# Shaping a minibinder against a Bacillales group-specific protein

The target was a group-specific protein from Bacillales, or possibly one domain of it. Its site combined a largely hydrophobic helical stretch with neighbouring strand and loop residues. The structures and binding effects described here were computed, not measured.

Target sequence: MFHPTVFDNIKIAFENQIYDYDNLDGILTVTDRADLLNLALMSREFSLSFKLAGSRNVTSQVVLLSSVKELGDEILEMPGSDPGCVLVLRFYMEIQNVNGQCAAAQQILNSVWGPDFQPVQSLSYRYGQEGDTYNNCIELKFNRQITEEQMEDIPNLLKFLLQSAEELEDIY

Starting binder sequence: SGYTAEELLEMFEEYFDEGEYAKAKEILREALELYLESNTFTAKEIENKQKLYKYLIMLYKEMNR

Modelled complex:
């Protein structure tokens, strides 16, 4: 029998919960998925993107990252290591009122996630586009890796993510 | 040790082929530490990092047989 890695176990836990929300509860729809290996760095990225039912503007994304370091720490049983992966949450939306909408988004995410999770907003636009719209990518990067000890927290984390997405829909 | 990353990867192959998995594991620990300290991205180092990843997976599969 083949034992899954820590990364695979955490990935499956997110997949199970998110796909249950899509397939059983119908409260979101999965819109994109990637499971990538960067052959130059031997780093792995898994992501799952989704929209709430009735969504008008906000796409949410869960991202898991690891490198050869995390895999090696686990497989080689490196002393003092606690193997895990990096968790990143992202929200994508179009906005037009930068000062108003970005400030509102920051307030919402600070309220839902608290002071330990500082949202970073990155604005972009396509050169030559008509109008004054921006694509906003809001990133929440946790300051600790997620390990298997925290897998039971995943459903609660996803509830905060869904709450965030719902509240963010109100500011466009 | 004074071994290069390439020498360590060759030593892994020899120990692994001989069924000396505990020694093979110790060699990969040393190779991993050496690569985590490296800041260069030459074609050779990318190739060696890919070998390190491959060997980690090989060892993992053997340990879970």
């Amino acid at each position: 029998m083949f034992h899954p890695t820590v990364f695979d176990n955490i990935k499956i836990a997110f997949e199970n919960q998110i796909y249950d929300y899509d397939n059983l509860d119908g409260i979101l729809t999965v819109t994109d998925r990637a499971d990538l290996l960067n052959l130059a760095l031997m780093s792995r990225e898994f992501s799952l993107s989704f929209k709430l039912a009735g969504s008008r503007n906000v796409t949410s994304q869960v991202v898991l990252l690891s490198s050869v370091k995390e895999l090696g720490d686990e497989i080689l049983e490196m002393p003092g290591s606690d193997p895990g992966c990096v968790l990143v949450l992202r929200f994508y939306m179009e906005i037009q009122n930068v000062n108003g909408q970005c400030a509102a988004a920051q307030q919402i995410l600070n309220s839902v996630w608290g002071p330990d999770f500082q949202p970073v907003q990155s604005l972009s636009y396509r050169y030559g586009q008509e109008g004054d719209t921006y694509n906003n990518c809001i990133e929440l990067k946790f300051n600790r890796q997620i390990t298997e000890e925290q897998m039971e927290d995943i459903p609660n984390l996803l509830k905060f993510l869904l709450q965030s997405a719902e509240e963010l829909e109100d500011i466009y | 040790s004074g071994y290069t990353a390439e020498e360590l990867l060759e030593m892994f192959e020899e120990y692994f082929d001989e069924g000396e998995y505990a020694k093979a594991k110790e060699i990969l620990r040393e190779a991993l530490e050496l690569y985590l300290e490296s800041n260069t991205f030459t074609a050779k180092e990318i190739e060696n990092k890919q070998k390190l990843y491959k060997y980690l997976i090989m060892l993992y599969k053997e340990m879970n047989r």

The binder, 65 residues long, used its second and third helices to cover target residues V68 to M78, the L39 to M42 segment and the N-terminus. Each variant was built on and compared with the template, meaning the best design so far. Mutations always refer to the binder.

## Helices 2 and 3 along the target helix

L36V+K49R changed a helix 2 leucine against target K69 and a helix 3 lysine against target L41. The variant was predicted to bind more strongly and became the template. V36 had no steady contact, but binder L32 and Y35 picked up target K69, and R49 reached both target L41 and M42. Arginine's broad end group may have covered that surface better, though neither mutation was tested alone.

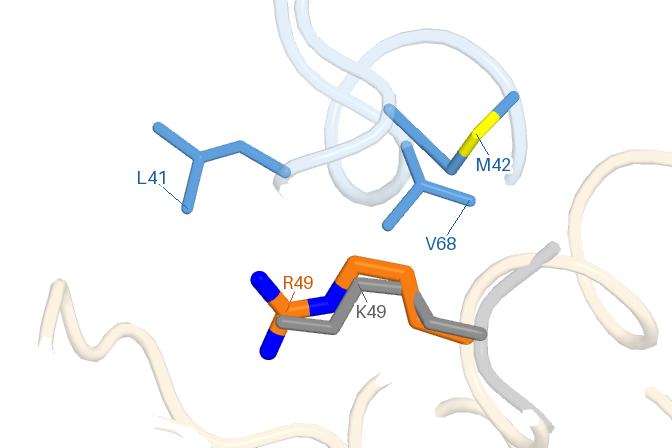
K49R beside target L41, M42 and V68, with the old side chain gray, the new one orange and target residues blue. In every panel, a dashed line is a polar contact in that particular model; only those that persist from model to model count as bonds in the text.

L28V+L32T+E33K altered helix 2, where L28 had met target L76, L32 had lain across target K69, G72, L76 and M78, and E33 had touched target M78. Predicted binding fell sharply, and no reliable bound structure emerged. Shortening both leucines probably stripped away hydrophobic cover, although the charge reversal could also have contributed.

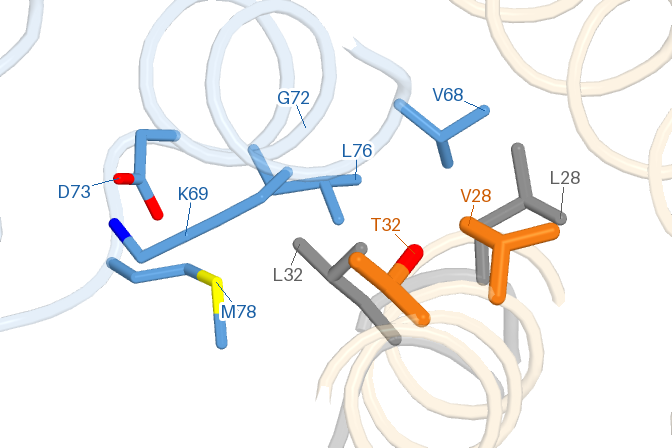
L32T and L28V near target G72, L76 and M78.

L32I+E37L replaced the same central leucine and a glutamate that grazed target S67 and K69. It ranked far below the template in the predictions. I32 kept target G72 and M78 but lost K69 and L76, while the new leucine found no steady partner. Isoleucine branches closer to the backbone than leucine, which may have spoiled the fit.

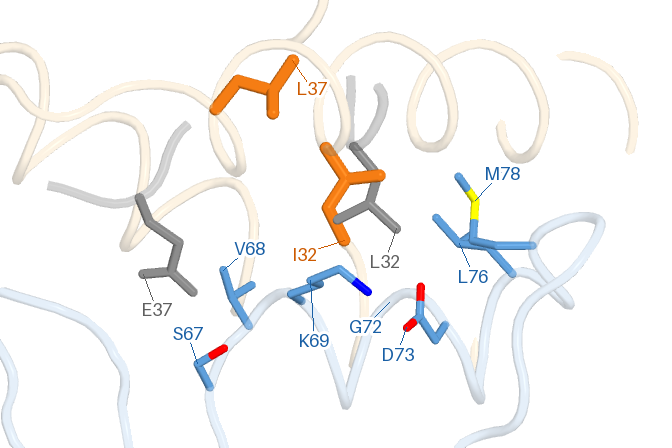
L32I and E37L near target S67, K69, G72 and L76.

L28R+L32F+Y60H changed both leucines over target L76, plus a helix 3 tyrosine that touched target F2, T5 and I75 and hydrogen-bonded to the H3 backbone. The interface was predicted to bind far worse, with no dependable placement of the binder. A charge and a rigid ring may have been hard to accommodate over target L76.

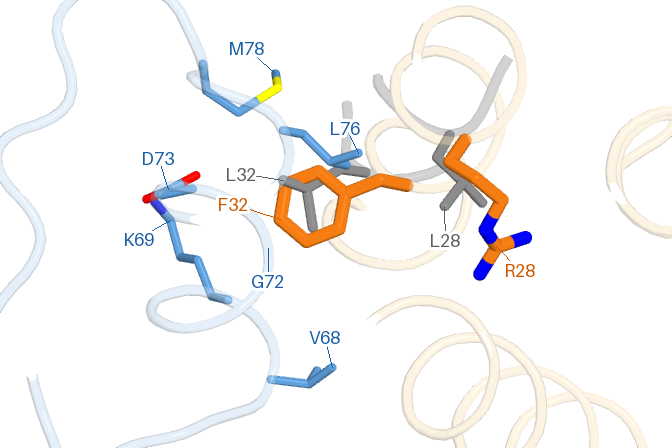
L32F and L28R near target G72, L76 and M78.

L52F+I57L+L59Y changed three helix 3 residues: L52 had rested on target V68, while I57 and L59 only brushed target L71 and L76, respectively. Stronger binding was predicted, and this became the template. F52 kept target V68 and L57 stayed peripheral, but Y59 packed against target I75 and L76. That added hydrophobic cover was a plausible, though not isolated, source of the gain.

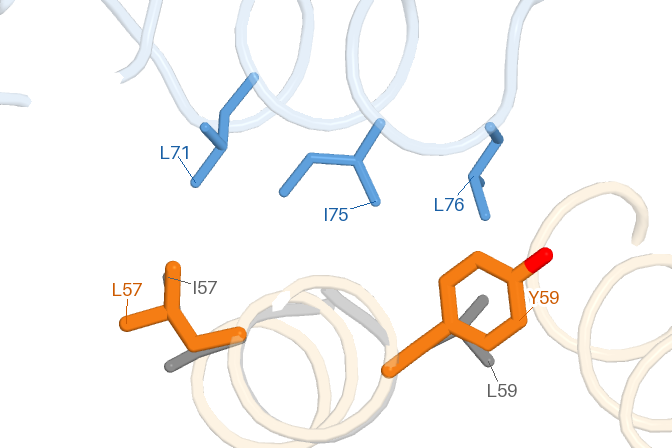
L59Y and I57L near target L71, I75 and L76.

## Around target L76 and E77

K25N+R29L removed two positive charges from helix 2. K25 had touched target L76 and formed a salt bridge with E77, while R29 had packed on target L76 and M78 and hydrogen-bonded to the L76 and E77 backbone. Computed binding was much reduced. L29 kept the packing, but the salt bridge and both hydrogen bonds vanished, and binder L32 lost target L76 and M78. Hydrophobic contact alone seemed insufficient here.

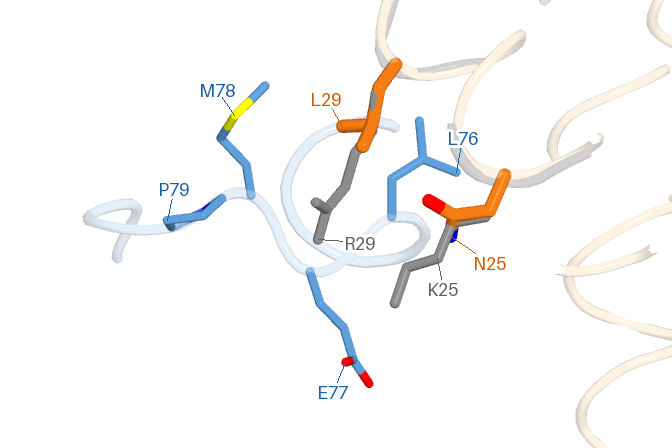
R29L and K25N near target L76, E77 and M78.

Y35K+Y53F+L56W changed Y35, against target V68 and K69; Y53, against target L37, M42 and L71; and L56, against target L71, G72, I75 and L76. The variant was predicted to underperform badly, and its bound position was uncertain. Target G72, having no side chain, allows close helix packing, which a bulky tryptophan may have obstructed.

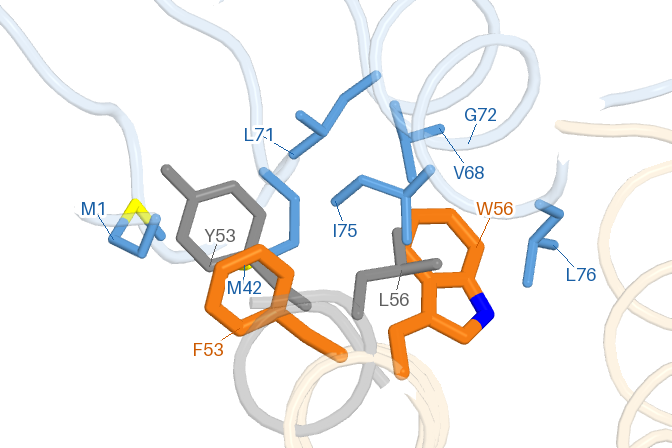
L56W and Y53F near target M42, L71, G72 and I75.

K25R+L28F+L56N replaced the lysine paired with target E77 and two leucines touching target L76. The modelled interface bound far worse and had no trustworthy geometry. Asparagine would have put a polar amide among hydrophobic residues, a likely cost, though the other mutations could share the blame.

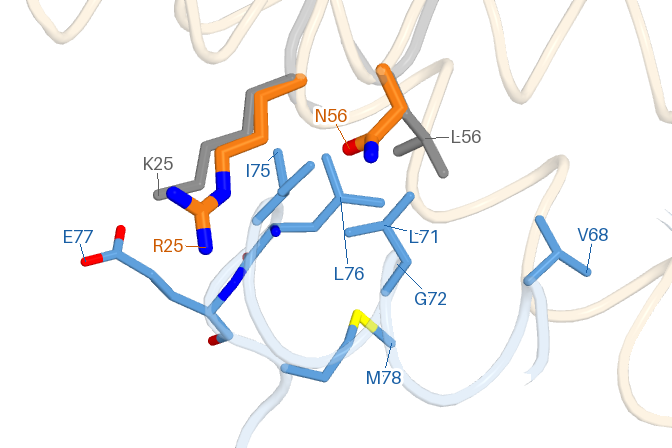
L56N and K25R near target L71, I75, L76 and E77, with the variant laid onto the earlier design's pose.

## The middle of the interface and its margins

L32M+L57R+Y60H changed the leucine over target G72, a leucine skimming target L71 and I75, and the tyrosine that now touched target H3 and I75 and hydrogen-bonded to the P4 backbone. Predicted binding was about as strong as before, and the template stayed. M32 touched target G72, D73 and M78, R57 remained marginal, and H60 kept the packing without the hydrogen bond. Flexible methionine apparently adapted to the space, and a new hydrogen bond from binder R49 to the target A40 backbone may have offset losses.

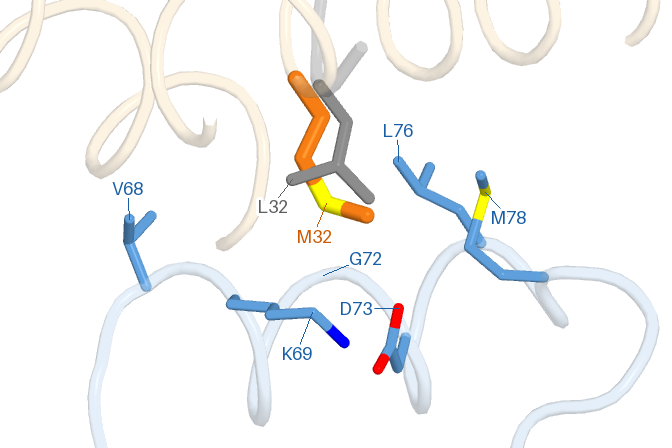
L32M near target G72, D73, L76 and M78.

F52W+L56A enlarged the ring on target V68 and shrank the leucine spanning target L71, G72, I75 and L76. Predicted binding dropped steeply. W52 added target L71, but A56 only grazed target I75, and binder L32 lost target L76 and M78. Alanine probably left a hollow that the larger ring could not fill.

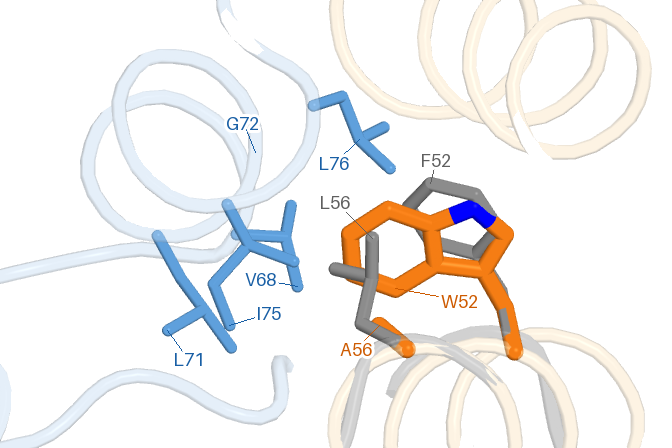
L56A and F52W near target V68, L71, I75 and L76.

E37Q+Q50N+L57F changed two residues with faint contacts, E37 at target S67 and L57 at target L71 and I75, along with Q50, which touched target M42 and hydrogen-bonded to the L39 backbone. The predictions placed it below the template. Q37 had no steady contact, N50 preserved both interactions, and F57 packed on target T5 and L71. These contacts did not explain the decline.

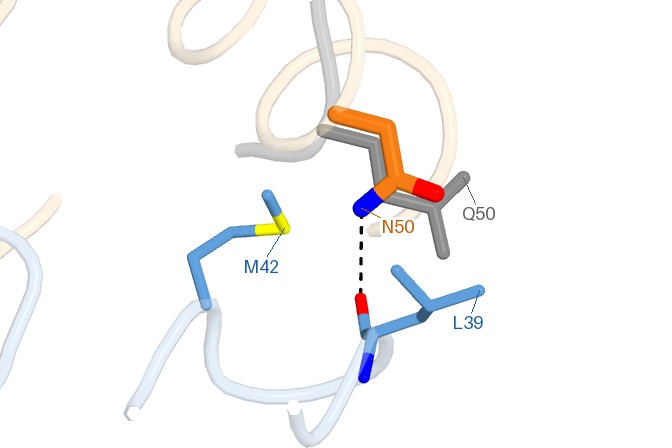
Q50N beside target L39 and M42.

L32M+Y53F+Y60Q replaced the leucine over target G72, the tyrosine on target L37, M42 and L71, and the tyrosine at target H3, P4 and I75. This interface was predicted to bind worse. M32 lost target L76 and M78, F53 lost target L37, and Q60 retained only target I75. Since L32M had been tolerated in another combination, the tyrosine changes were the likelier cause.

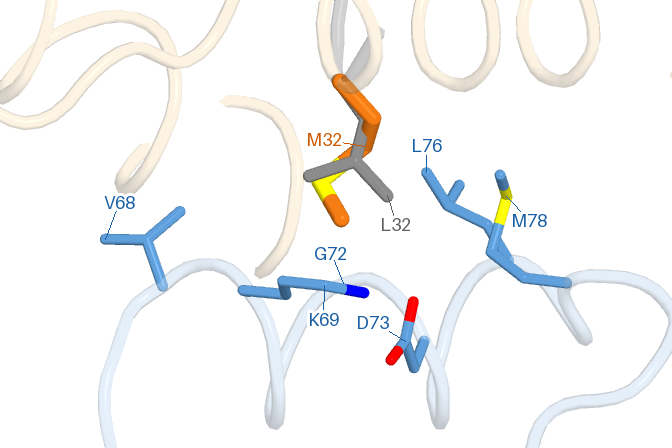
L32M near target K69, G72, D73 and M78.

L28I+Y35H changed the leucine on target L76 and the tyrosine on target V68 and K69. Much weaker binding was predicted. I28 still touched target L76, whereas H35 had no steady contact. A poorer fit of isoleucine or the polarity of histidine could have been responsible, but the pair did not separate them.

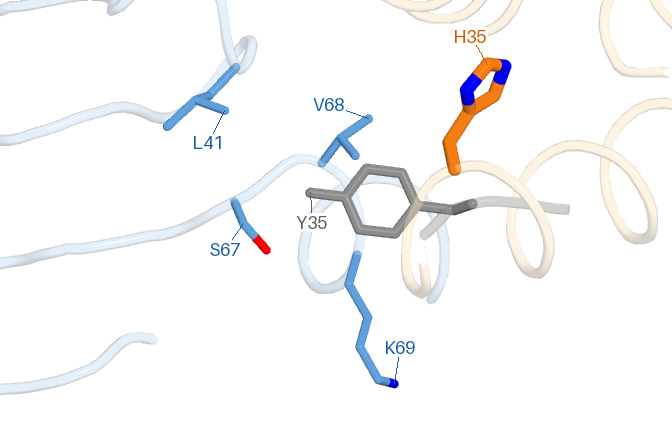
Y35H near target V68 and K69.

## From target A40 to the N-terminus

Y35V+I46V+R65K changed that same tyrosine, a helix 3 isoleucine on target A40, and a terminal arginine without steady contacts. Predicted binding improved, and this became the template. V35 only brushed target V68, V46 kept target A40, and K65 stayed free. Binder V36 gained target K69, binder T40 replaced F41 against target L41, and R49 hydrogen-bonded to the target A40 backbone. Smaller side chains may have let this region settle closer; the ring at 35 was evidently dispensable.

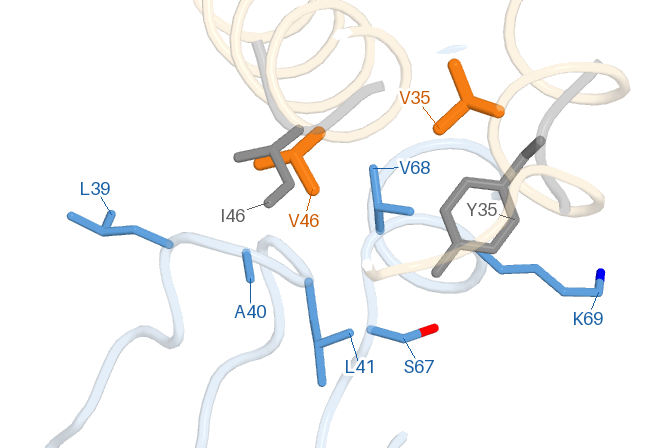
I46V and Y35V near target A40, L41, V68 and K69.

R29H+F52N+Y53M replaced the arginine bonded to the target L76 and E77 backbone, the ring on target V68, and the ring on target L37, M42 and L71. It trailed the template by a wide predicted margin. H29 kept only target M78, N52 lost contact, and binder K25 lost its salt bridge. M53 touched target F2, M42, V68 and L71, but this apparently could not make up for the lost anchors.

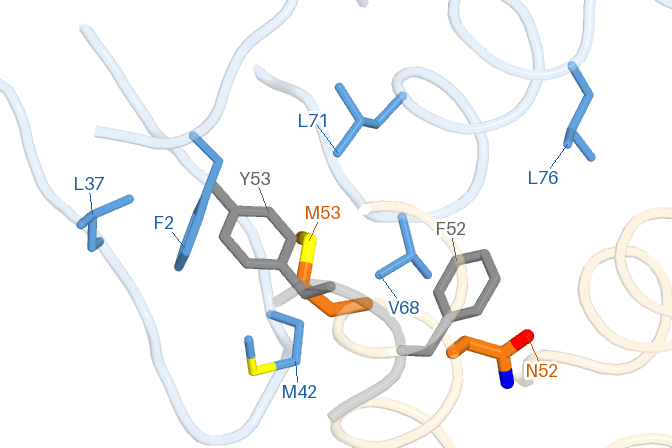
Y53M and F52N near target F2, M42, V68 and L71.

L57I+K65R restored two starting residues, replacing a leucine that skimmed target L71 and I75 and a lysine with no steady partner. The interface was predicted to bind about equally well, so the template stayed. I57 grazed target L71 and R65 remained free, consistent with both lying outside the main contact area.

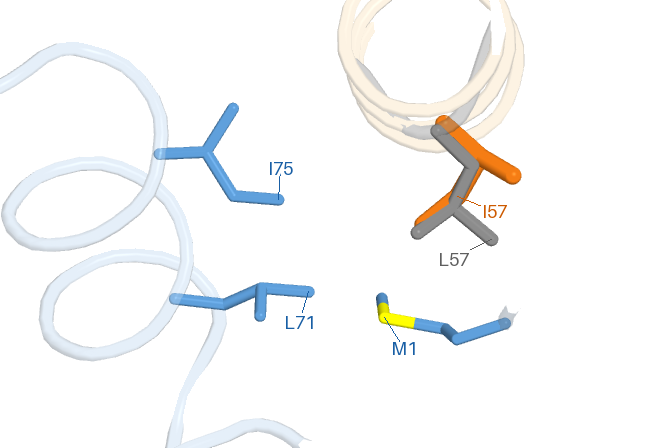
L57I near target L71 and I75.

V36Y+R49L+L57Q changed the valine on target K69, the arginine at target A40, L41 and M42, and the marginal leucine at 57. Far weaker binding was expected from the modelling. Y36 kept target K69 and Q57 brushed target M1 and F2. L49 touched target L41 and V68, but its side chain could not donate a hydrogen bond, and binder T40 and V46 lost their contacts. Arginine may have helped hold this region together.

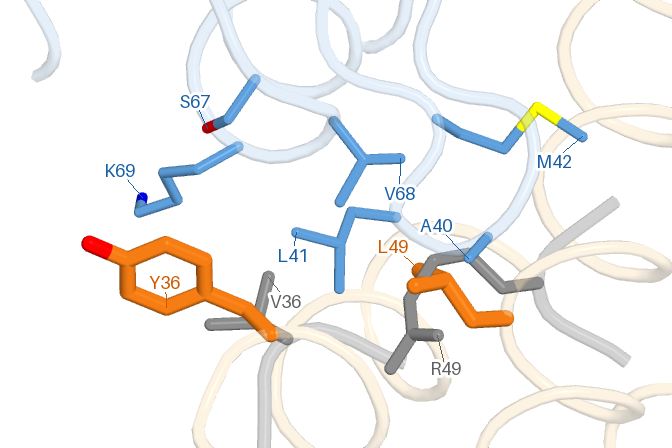
R49L and V36Y near target A40, L41, V68 and K69.

R29V+R49W+Y53I replaced both arginines that bonded to the target backbone, at L76 and E77 and at A40, plus the tyrosine on target L37, M42 and L71. Computed binding was greatly reduced. V29 kept only its packing, W49 scarcely reached target A40 and M42, and I53 touched target M42 and V68. Losing polar anchors on both flanks was a likely cause.

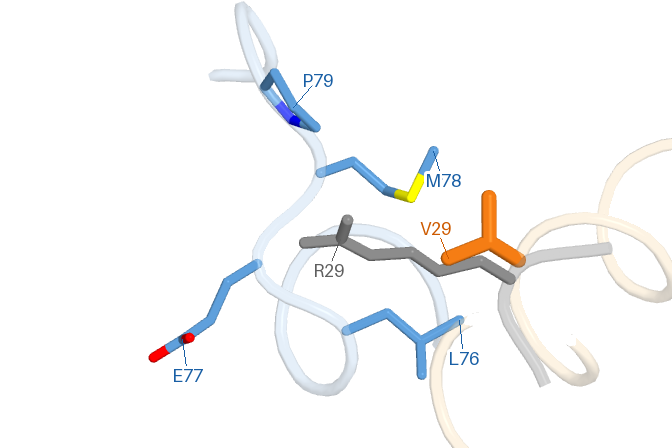
R29V near target L76, E77 and M78.

L28M+Y53W+L57I changed the leucine on target L76, that same tyrosine and the marginal leucine. It was predicted to underperform the template. M28 kept target L76, W53 kept target M42 and L71, and I57 grazed target L71. Target L37 was lost, but that had also happened without penalty in L57I+K65R. The contacts therefore explained little, though L28M or Y53W was the likelier cause.

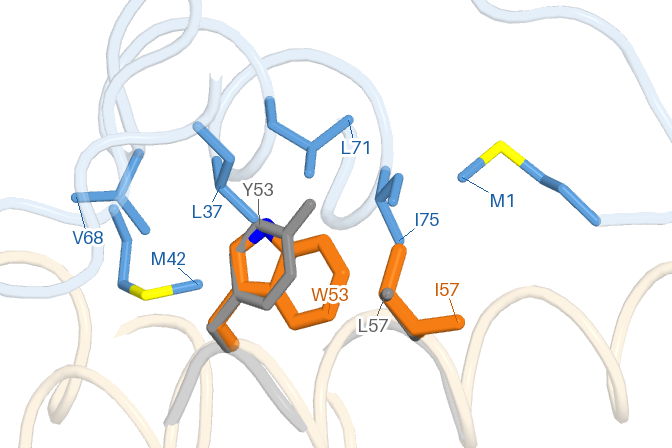
Y53W and L57I near target L37, M42 and L71.

## What the target wanted from a binder

The best design carried Y35V+L36V+I46V+K49R+L52F+I57L+L59Y+R65K. It was predicted to bind far better than the start, with a confidently modelled interface.

Final binder sequence: SGYTAEELLEMFEEYFDEGEYAKAKEILREALELVVESNTFTAKEVENRQKFYKYLLMYYKEMNK

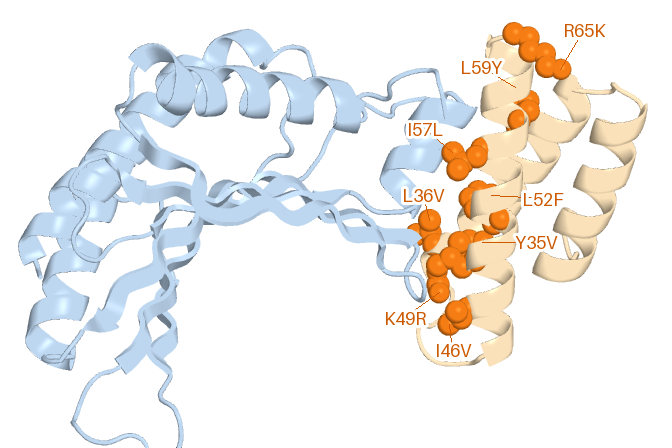
The final complex, with the target pale blue, the binder pale orange and side chains that differ from the start as orange spheres.

Because mutations came in groups, the preferences at single positions were inferences. The predictions favored a hydrophobic centre of binder L28, L32 and L56 over target G72 and L76, with methionine at 32 tolerated in one combination. Aromatic residues surrounded it: binder F52 on target V68, Y53 on target M42 and L71, Y59 on target I75 and L76, and Y60, or possibly histidine, toward target H3.

On the flanks, they favored polar anchors: binder K25 paired with target E77, and R29, Q50 and R49 bonded to the target backbone at L76 and E77, L39 and A40, respectively. Valines suited binder positions 35, 36 and 46, while 57 and 65 accepted conservative swaps.

The predictions argued against shrinking the central leucines or making them polar, aromatic or branched near the backbone, against replacing Y53, and against trading the anchoring arginines for hydrophobic residues.